Tuning a nanobody against a carrier domain-containing protein

The target is a carrier domain-containing protein from the FCB group of bacteria, or possibly one domain of it: MATGTWEKLRMLVSKQFSIHQRHIKPDTNIYADLGADELDILNLSIRVEETFNIHIPNEKLATLRGRAEGIVALIATLSCEQRPARTLGTLNSQGK

The binder is a nanobody (VHH) that starts as: DVQLVESGGGSVQAGGSLRLSCAASGRISSFSVMAWFRQAPGKEREFVVAILLSRGKTSYADSVKGRFTISVDNAKDTVYLQMNSLKPEDTAVYYCAAERSRVVTQSAFRYWGLGTQVTVSS

Predicted complex (target, then binder):
Amino acid sequence: MATGTWEKLRMLVSKQFSIHQRHIKPDTNIYADLGADELDILNLSIRVEETFNIHIPNEKLATLRGRAEGIVALIATLSCEQRPARTLGTLNSQGK
Amino acid sequence: DVQLVESGGGSVQAGGSLRLSCAASGRISSFSVMAWFRQAPGKEREFVVAILLSRGKTSYADSVKGRFTISVDNAKDTVYLQMNSLKPEDTAVYYCAAERSRVVTQSAFRYWGLGTQVTVSS
């Protein structure tokens, strides 16, 4: 398990839904168990993108409606796929 | 301050289509999110769809997914709701709403239009 990612996600969910972190387990379903609505899913996506420096494509937003462990896996995948672009972006403009 | 004006409502037979417009009196780029809500008589106002303007992310209520499409014309400062395959249960007053904050709940929308009536006959 990606412990740092899990703990950060649990903190974000705890703050957004006003639920103590101890009640948020890997199998917690954000939509079904916490009563998230469609605006909550959009808000959570913003917080996840900001916290983990990733971009979540529209076609992947449905993952945020599911189990927390699935969201952790999505974050890990996107972080891995997108990290080199962040490192390179400051040097390639106009300076070739 | 920016005002929102809806148009395009009307009466249509079940299975028909309507396109709603929400024109802003100022730049819609000043908002973080715009949304459509609807309220049927005797019911609570319900969420239909939202779009995060800077990122293009959309979320639709399950009851309208696949039938309704939100789109944005930044040049005209206008948001559209294309409503296809309309059902009698879609009958409601439709409201355009906007908010500048990135953390948004239904009760936090600060900017609202006056609404436009949509009536779907069976």

The site is mostly helical. It offers the target's hydrophobic Leu39, Ile41, Leu42, Ile46 and Leu61, acidic Glu38, Glu49 and Glu50, basic Arg47 and Arg65, and polar Asn43, Ser45 and Asn58, along with His55 and Ile56 in a loop. Residues are numbered sequentially along each chain, without an antibody numbering scheme.

All structures and binding effects here are inferred by computation, not observed. Each mutant is made from the running best and compared with it. At first that is the starting nanobody, which the modelling cannot place reliably on the target.

We begin in CDR2 with phenylalanine in place of Thr58. Predicted affinity rises, and this mutant becomes the running best. The new residue rests against the target's Asn58 and makes a backbone hydrogen bond to it. With no dependable earlier pose for comparison, we cannot tell how much the ring itself contributes.

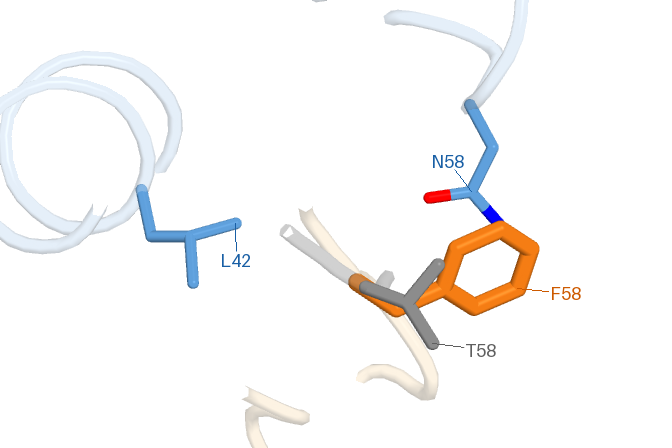
Phenylalanine in place of Thr58 near the target's Leu42 and Asn58, with the old side chain gray, the new one orange and target residues blue. Throughout, dashed lines are the polar contacts of just the one model drawn; the text goes by what most predictions agree on, which may be fewer bonds.

Next come isoleucine in place of Ser59 in CDR2 and arginine in place of Gln106 in CDR3. Computed binding goes up sharply, and both mutations are carried forward. Serine touched the target's Leu42, while the larger, nonpolar isoleucine also covers Glu38 and Ile41. Arg106, much like the glutamine, only grazes the target's Leu39. Elsewhere, the binder's Lys57 gains contact with the target's Leu42, and its Val104 with Asn43. Better hydrophobic packing is a plausible cause, but neither mutation can be credited alone.

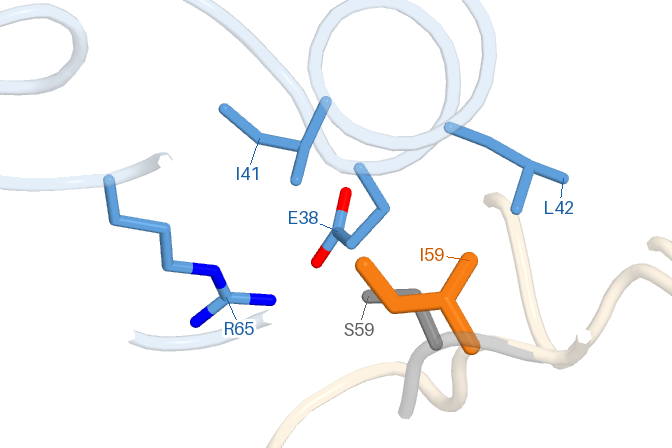
Isoleucine in place of Ser59, with the target's Glu38, Ile41, Leu42 and Arg65.

Tyrosine in place of Lys57, in CDR2, is expected to reduce affinity. Lysine lays its carbon chain along the target's Leu42 and Leu61, forms a salt bridge with Glu49 and hydrogen bonds to the backbone of Ile56. Tyrosine still reaches the leucines but loses these polar links, and the binder's Phe58 lets go of the target's Asn58. The spot seems to suit a flexible chain with a positive tip, so lysine stays.

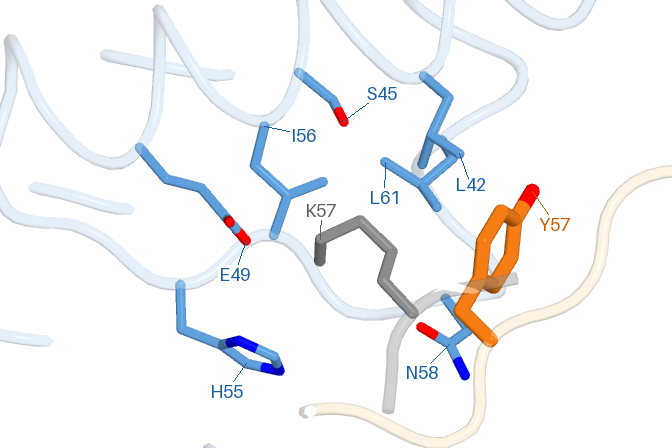
Tyrosine in place of Lys57, among target residues including Leu42, Glu49, Ile56 and Leu61.

With serine in place of Gly56, also in CDR2, predicted affinity is about the same. Either residue hydrogen bonds to the target's Asn58 through its backbone, which needs no particular side chain. The running best keeps glycine.

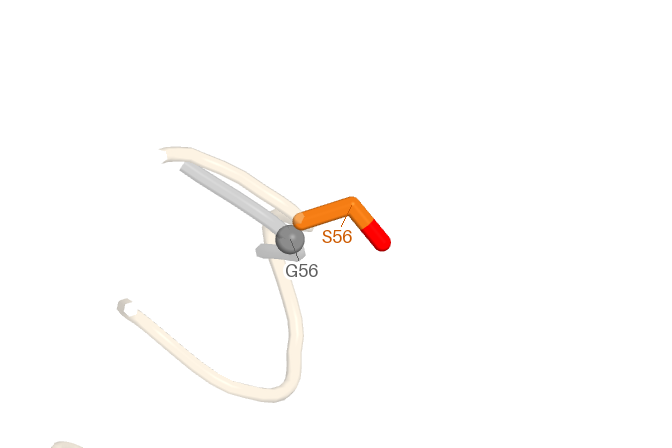
Serine in place of Gly56, with no target residue close enough to be drawn.

Putting serine in place of Phe58 makes computed binding go down. The packing and backbone hydrogen bond with the target's Asn58 give way to glancing contact with Asn58 and Leu61. Losing that hold probably explains the decline, and Phe58 is retained.

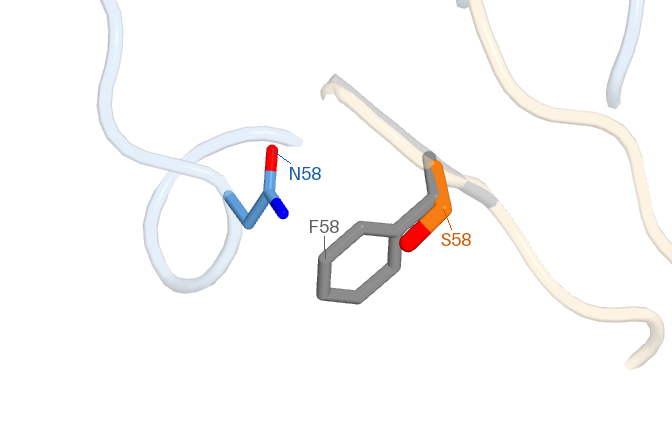
Serine in place of Phe58, beside the target's Asn58.

Now consider leucine in place of Ile59. Predicted affinity falls steeply. Leucine still meets the target's Glu38, Ile41 and Leu42, and even adds Arg65. However, the binder's Lys57 loses its packing with the target's Leu42, and its Val104 loses packing with Asn43. Leucine branches farther from the backbone than isoleucine, and that shape may shift how the nanobody sits. Isoleucine stays.

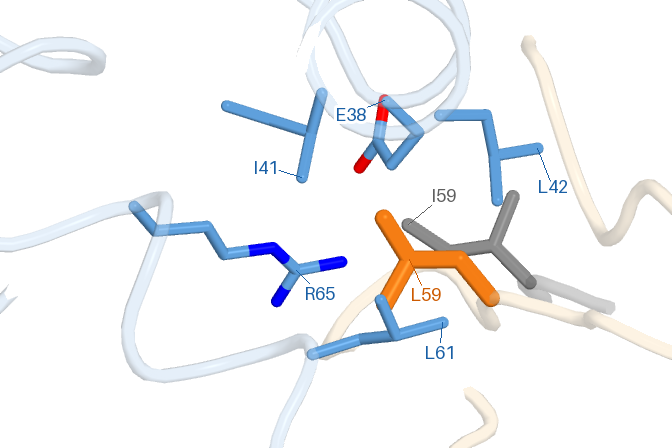
Leucine in place of Ile59, with the target's Glu38, Ile41, Leu42, Leu61 and Arg65.

In CDR3, valine in place of Arg106 together with valine in place of Phe109 is expected to reduce affinity greatly. Position 106 remains at the fringe, but Val109 scarcely reaches the target's Leu39, which the phenylalanine covered. The binder's framework Phe47 also loses that leucine, and its Val104 loses a backbone hydrogen bond to the target's Asn43. A loosened hydrophobic cluster is a likely cause, though the mutations' effects cannot be separated. Neither is kept.

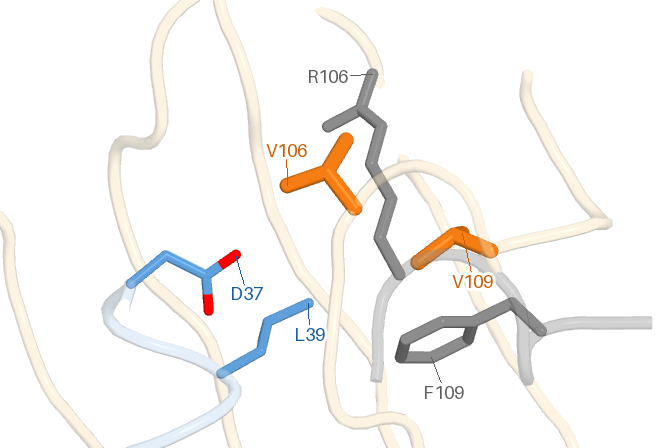
Valines in place of Arg106 and Phe109, near the target's Asp37 and Leu39.

For glutamate in place of Arg106, computed binding goes down. Both side chains merely brush the target's Leu39, but the binder's Phe109 now loses its packing there. A negative charge may be unwelcome near the target's Asp37 and Glu38, although no direct repulsion appears. Arginine remains.

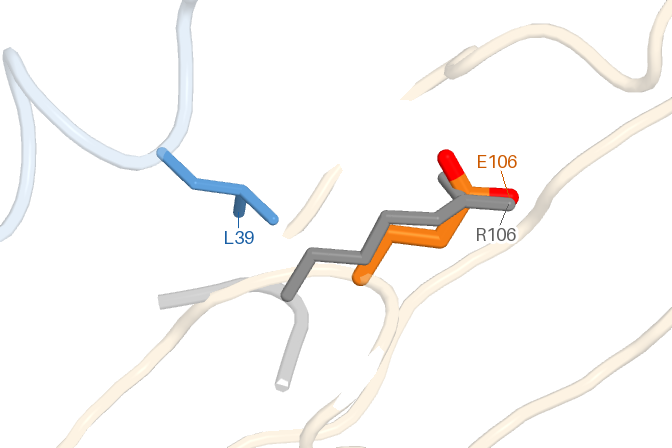
Glutamate in place of Arg106, near the target's Leu39.

Another mutant combines valine in place of Ile59 with asparagine in place of Val104, in CDR3. Predicted affinity falls a long way, and both are discarded. The shorter Val59 misses the target's Ile41. Val104 sat against the target's Leu39 and Asn43, with a backbone hydrogen bond to the latter, whereas polar Asn104 only skims Gln16 and Asn43. Either loss of nonpolar contact could be responsible.

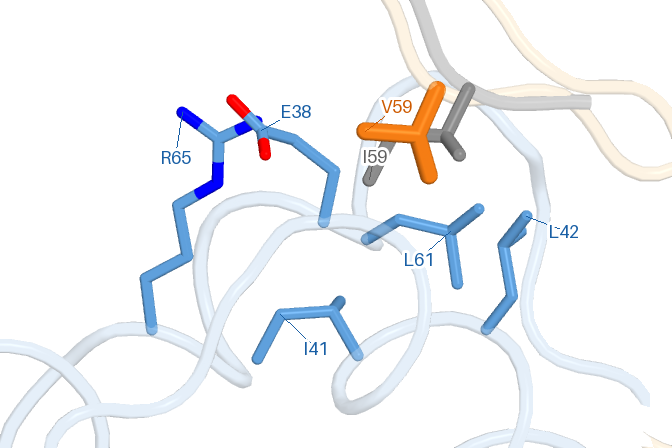
Valine in place of Ile59, with the target's Glu38, Ile41, Leu42, Leu61 and Arg65.

Proline in place of Phe109 is expected to reduce affinity severely, so phenylalanine stays. Both residues lie against the target's Leu39, and the contacts alone do not explain the result. Proline offers less surface and constrains the backbone, which may distort CDR3.

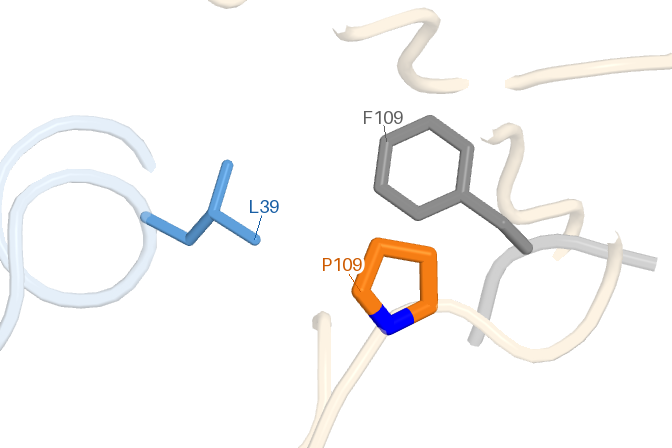
Proline in place of Phe109, beside the target's Leu39.

Back in CDR2, proline in place of Leu52 makes predicted affinity fall. Contact with the target's Leu42 and Ile46 survives, but the binder's Asp62 comes close to the like-charged Glu38 of the target. That repulsion or a strained backbone could be the cost. Leucine is kept.

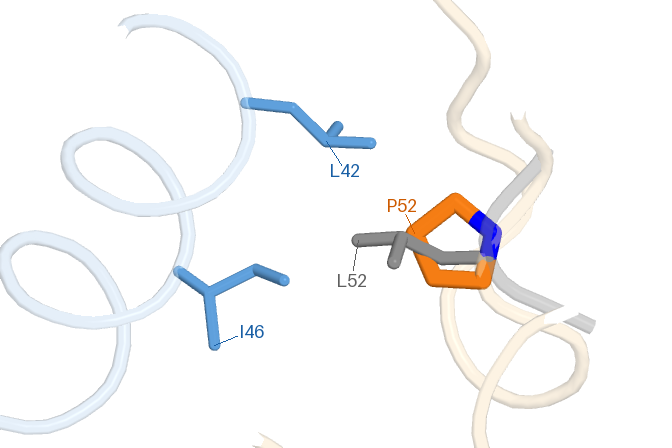
Proline in place of Leu52, with the target's Leu42 and Ile46.

With methionine in place of Glu99, in CDR3, computed binding goes up, giving a new running best. Neither residue makes lasting contact with the target, and the binder's Leu52 and Ile59 actually lose their packing with the target's Leu42. The contacts therefore do not account for the gain. Removing a negative charge may help against an acidic site, or methionine may support the loop from within.

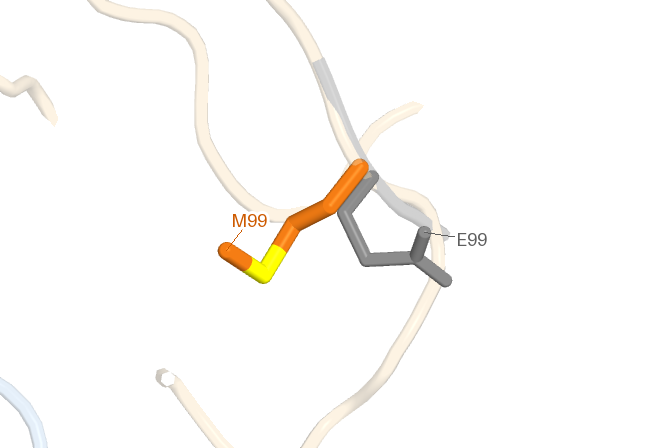
Methionine in place of Glu99, with no target residue near enough to be drawn.

Asparagine in place of Phe58, paired with lysine in place of Ile59, is expected to reduce affinity. The new asparagine keeps the backbone hydrogen bond to the target's Asn58 and trades packing for a further hydrogen bond. Lysine extends the isoleucine's contacts to the target's Leu42 and Leu61 and forms a salt bridge with Glu38, but sits near the positive Arg65. The binder's Gly56 also loses its bond to the target's Asn58. These costs may outweigh the salt bridge, and neither mutation is adopted.

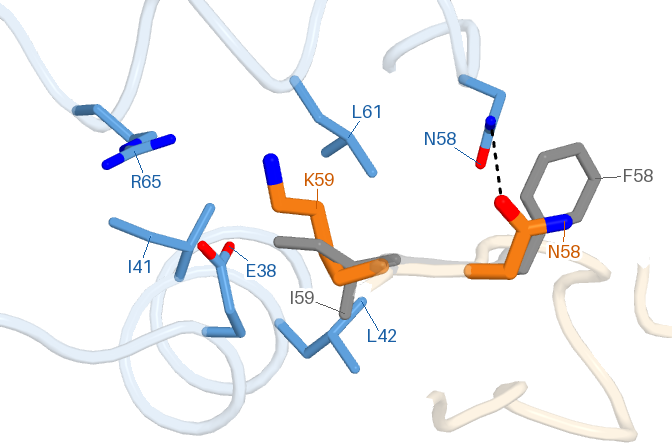
Asparagine in place of Phe58 and lysine in place of Ile59, with target residues including Glu38, Asn58 and Arg65.

Threonine in place of Phe58 restores the original residue, and predicted affinity is essentially unchanged. Threonine preserves the backbone bond to the target's Asn58 and replaces the ring's packing with a hydrogen bond. Phenylalanine stays, but its early advantage does not show in this later background.

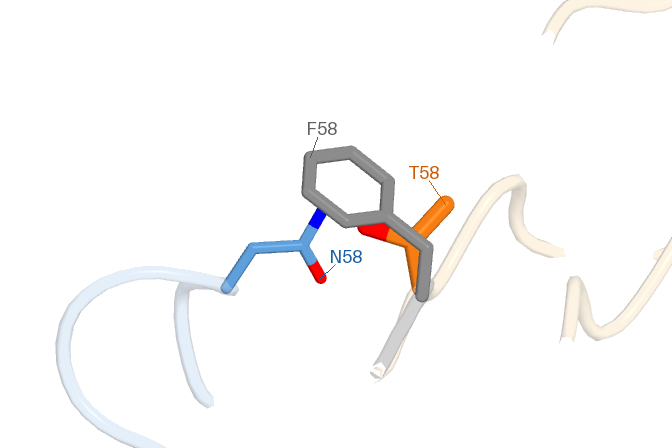
Threonine in place of Phe58, beside the target's Asn58.

Aspartate in place of Phe58 leaves computed binding about level. The packing and backbone bond are gone, but the side chain hydrogen bonds to the target's Asn58. Set beside the serine mutant, this suggests that a steady hold on that asparagine matters more than its kind. The running best is unchanged.

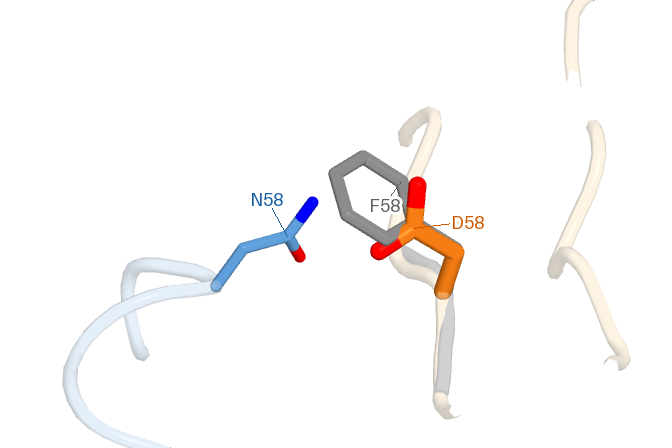
Aspartate in place of Phe58, beside the target's Asn58.

With isoleucine in place of Arg55 and histidine in place of Ile59, both in CDR2, predicted affinity falls heavily. Arginine lay against the target's Ile46 and formed salt bridges with Glu49 and Glu50, while Ile55 hardly reaches Glu49. Histidine hydrogen bonds to the target's Glu38 and meets Leu61, but gives up Ile41. The lost salt bridges and the altered fit at position 59 may both contribute, and neither mutation is kept.

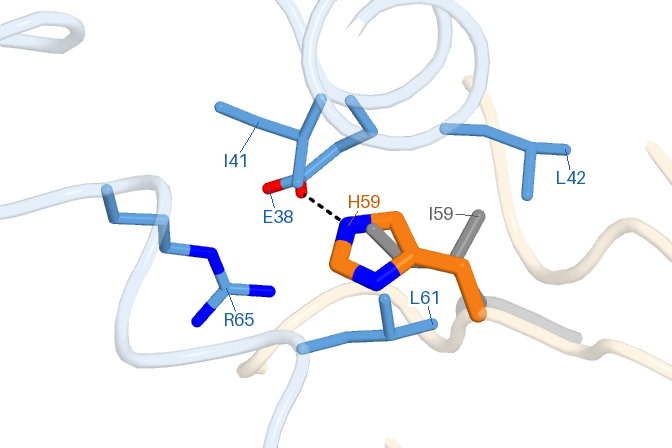
Histidine in place of Ile59, with the target's Glu38, Ile41, Leu42, Leu61 and Arg65.

The best design overall carries Phe58, Ile59, Met99 and Arg106. Its modelled interface is confident, and its predicted affinity is far above that of the starting nanobody. Its sequence is: DVQLVESGGGSVQAGGSLRLSCAASGRISSFSVMAWFRQAPGKEREFVVAILLSRGKFIYADSVKGRFTISVDNAKDTVYLQMNSLKPEDTAVYYCAAMRSRVVTRSAFRYWGLGTQVTVSS

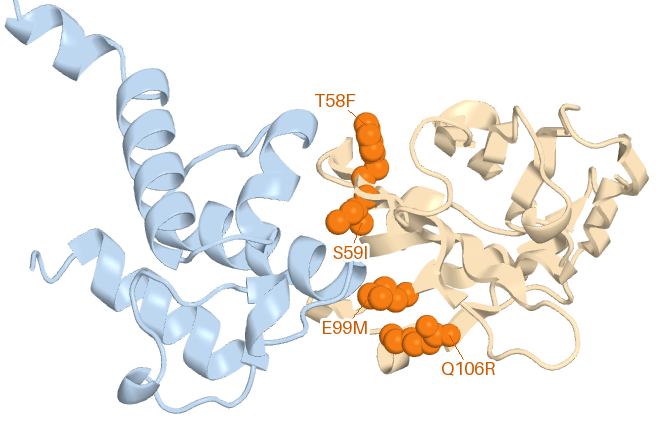
The final complex, with the target pale blue, the binder pale orange and side chains that differ from the start as orange spheres.

For this target, the predictions favor well-fitted hydrophobic side chains along the helical face. The binder's Phe47, Val104 and Phe109 gather around the target's Leu39, its Leu52 meets Ile46, and its Ile59 fits against Glu38 and Ile41. Position 59 appears sensitive to shape, since even leucine is strongly disfavored.

They also favor long, positive side chains facing the target's Glu49 and Glu50, supplied by the binder's Arg55, Lys57 and Arg102, while the binder's Asp62 pairs with the target's Arg65. The target's Asn58 is held by the backbone at binder position 56, where glycine or serine serves, and by position 58, where phenylalanine, threonine and aspartate do comparably well. Just off the interface, methionine is preferred to glutamate at binder position 99.

The changes to avoid in the binder, on these predictions, are proline at 52 or 109, tyrosine at 57, serine at 58 and glutamate at 106. Mutants that strip side-chain contact from the target's Leu39 or its acidic pair also fare poorly, and added contacts do not make a better design if they unsettle those already in place.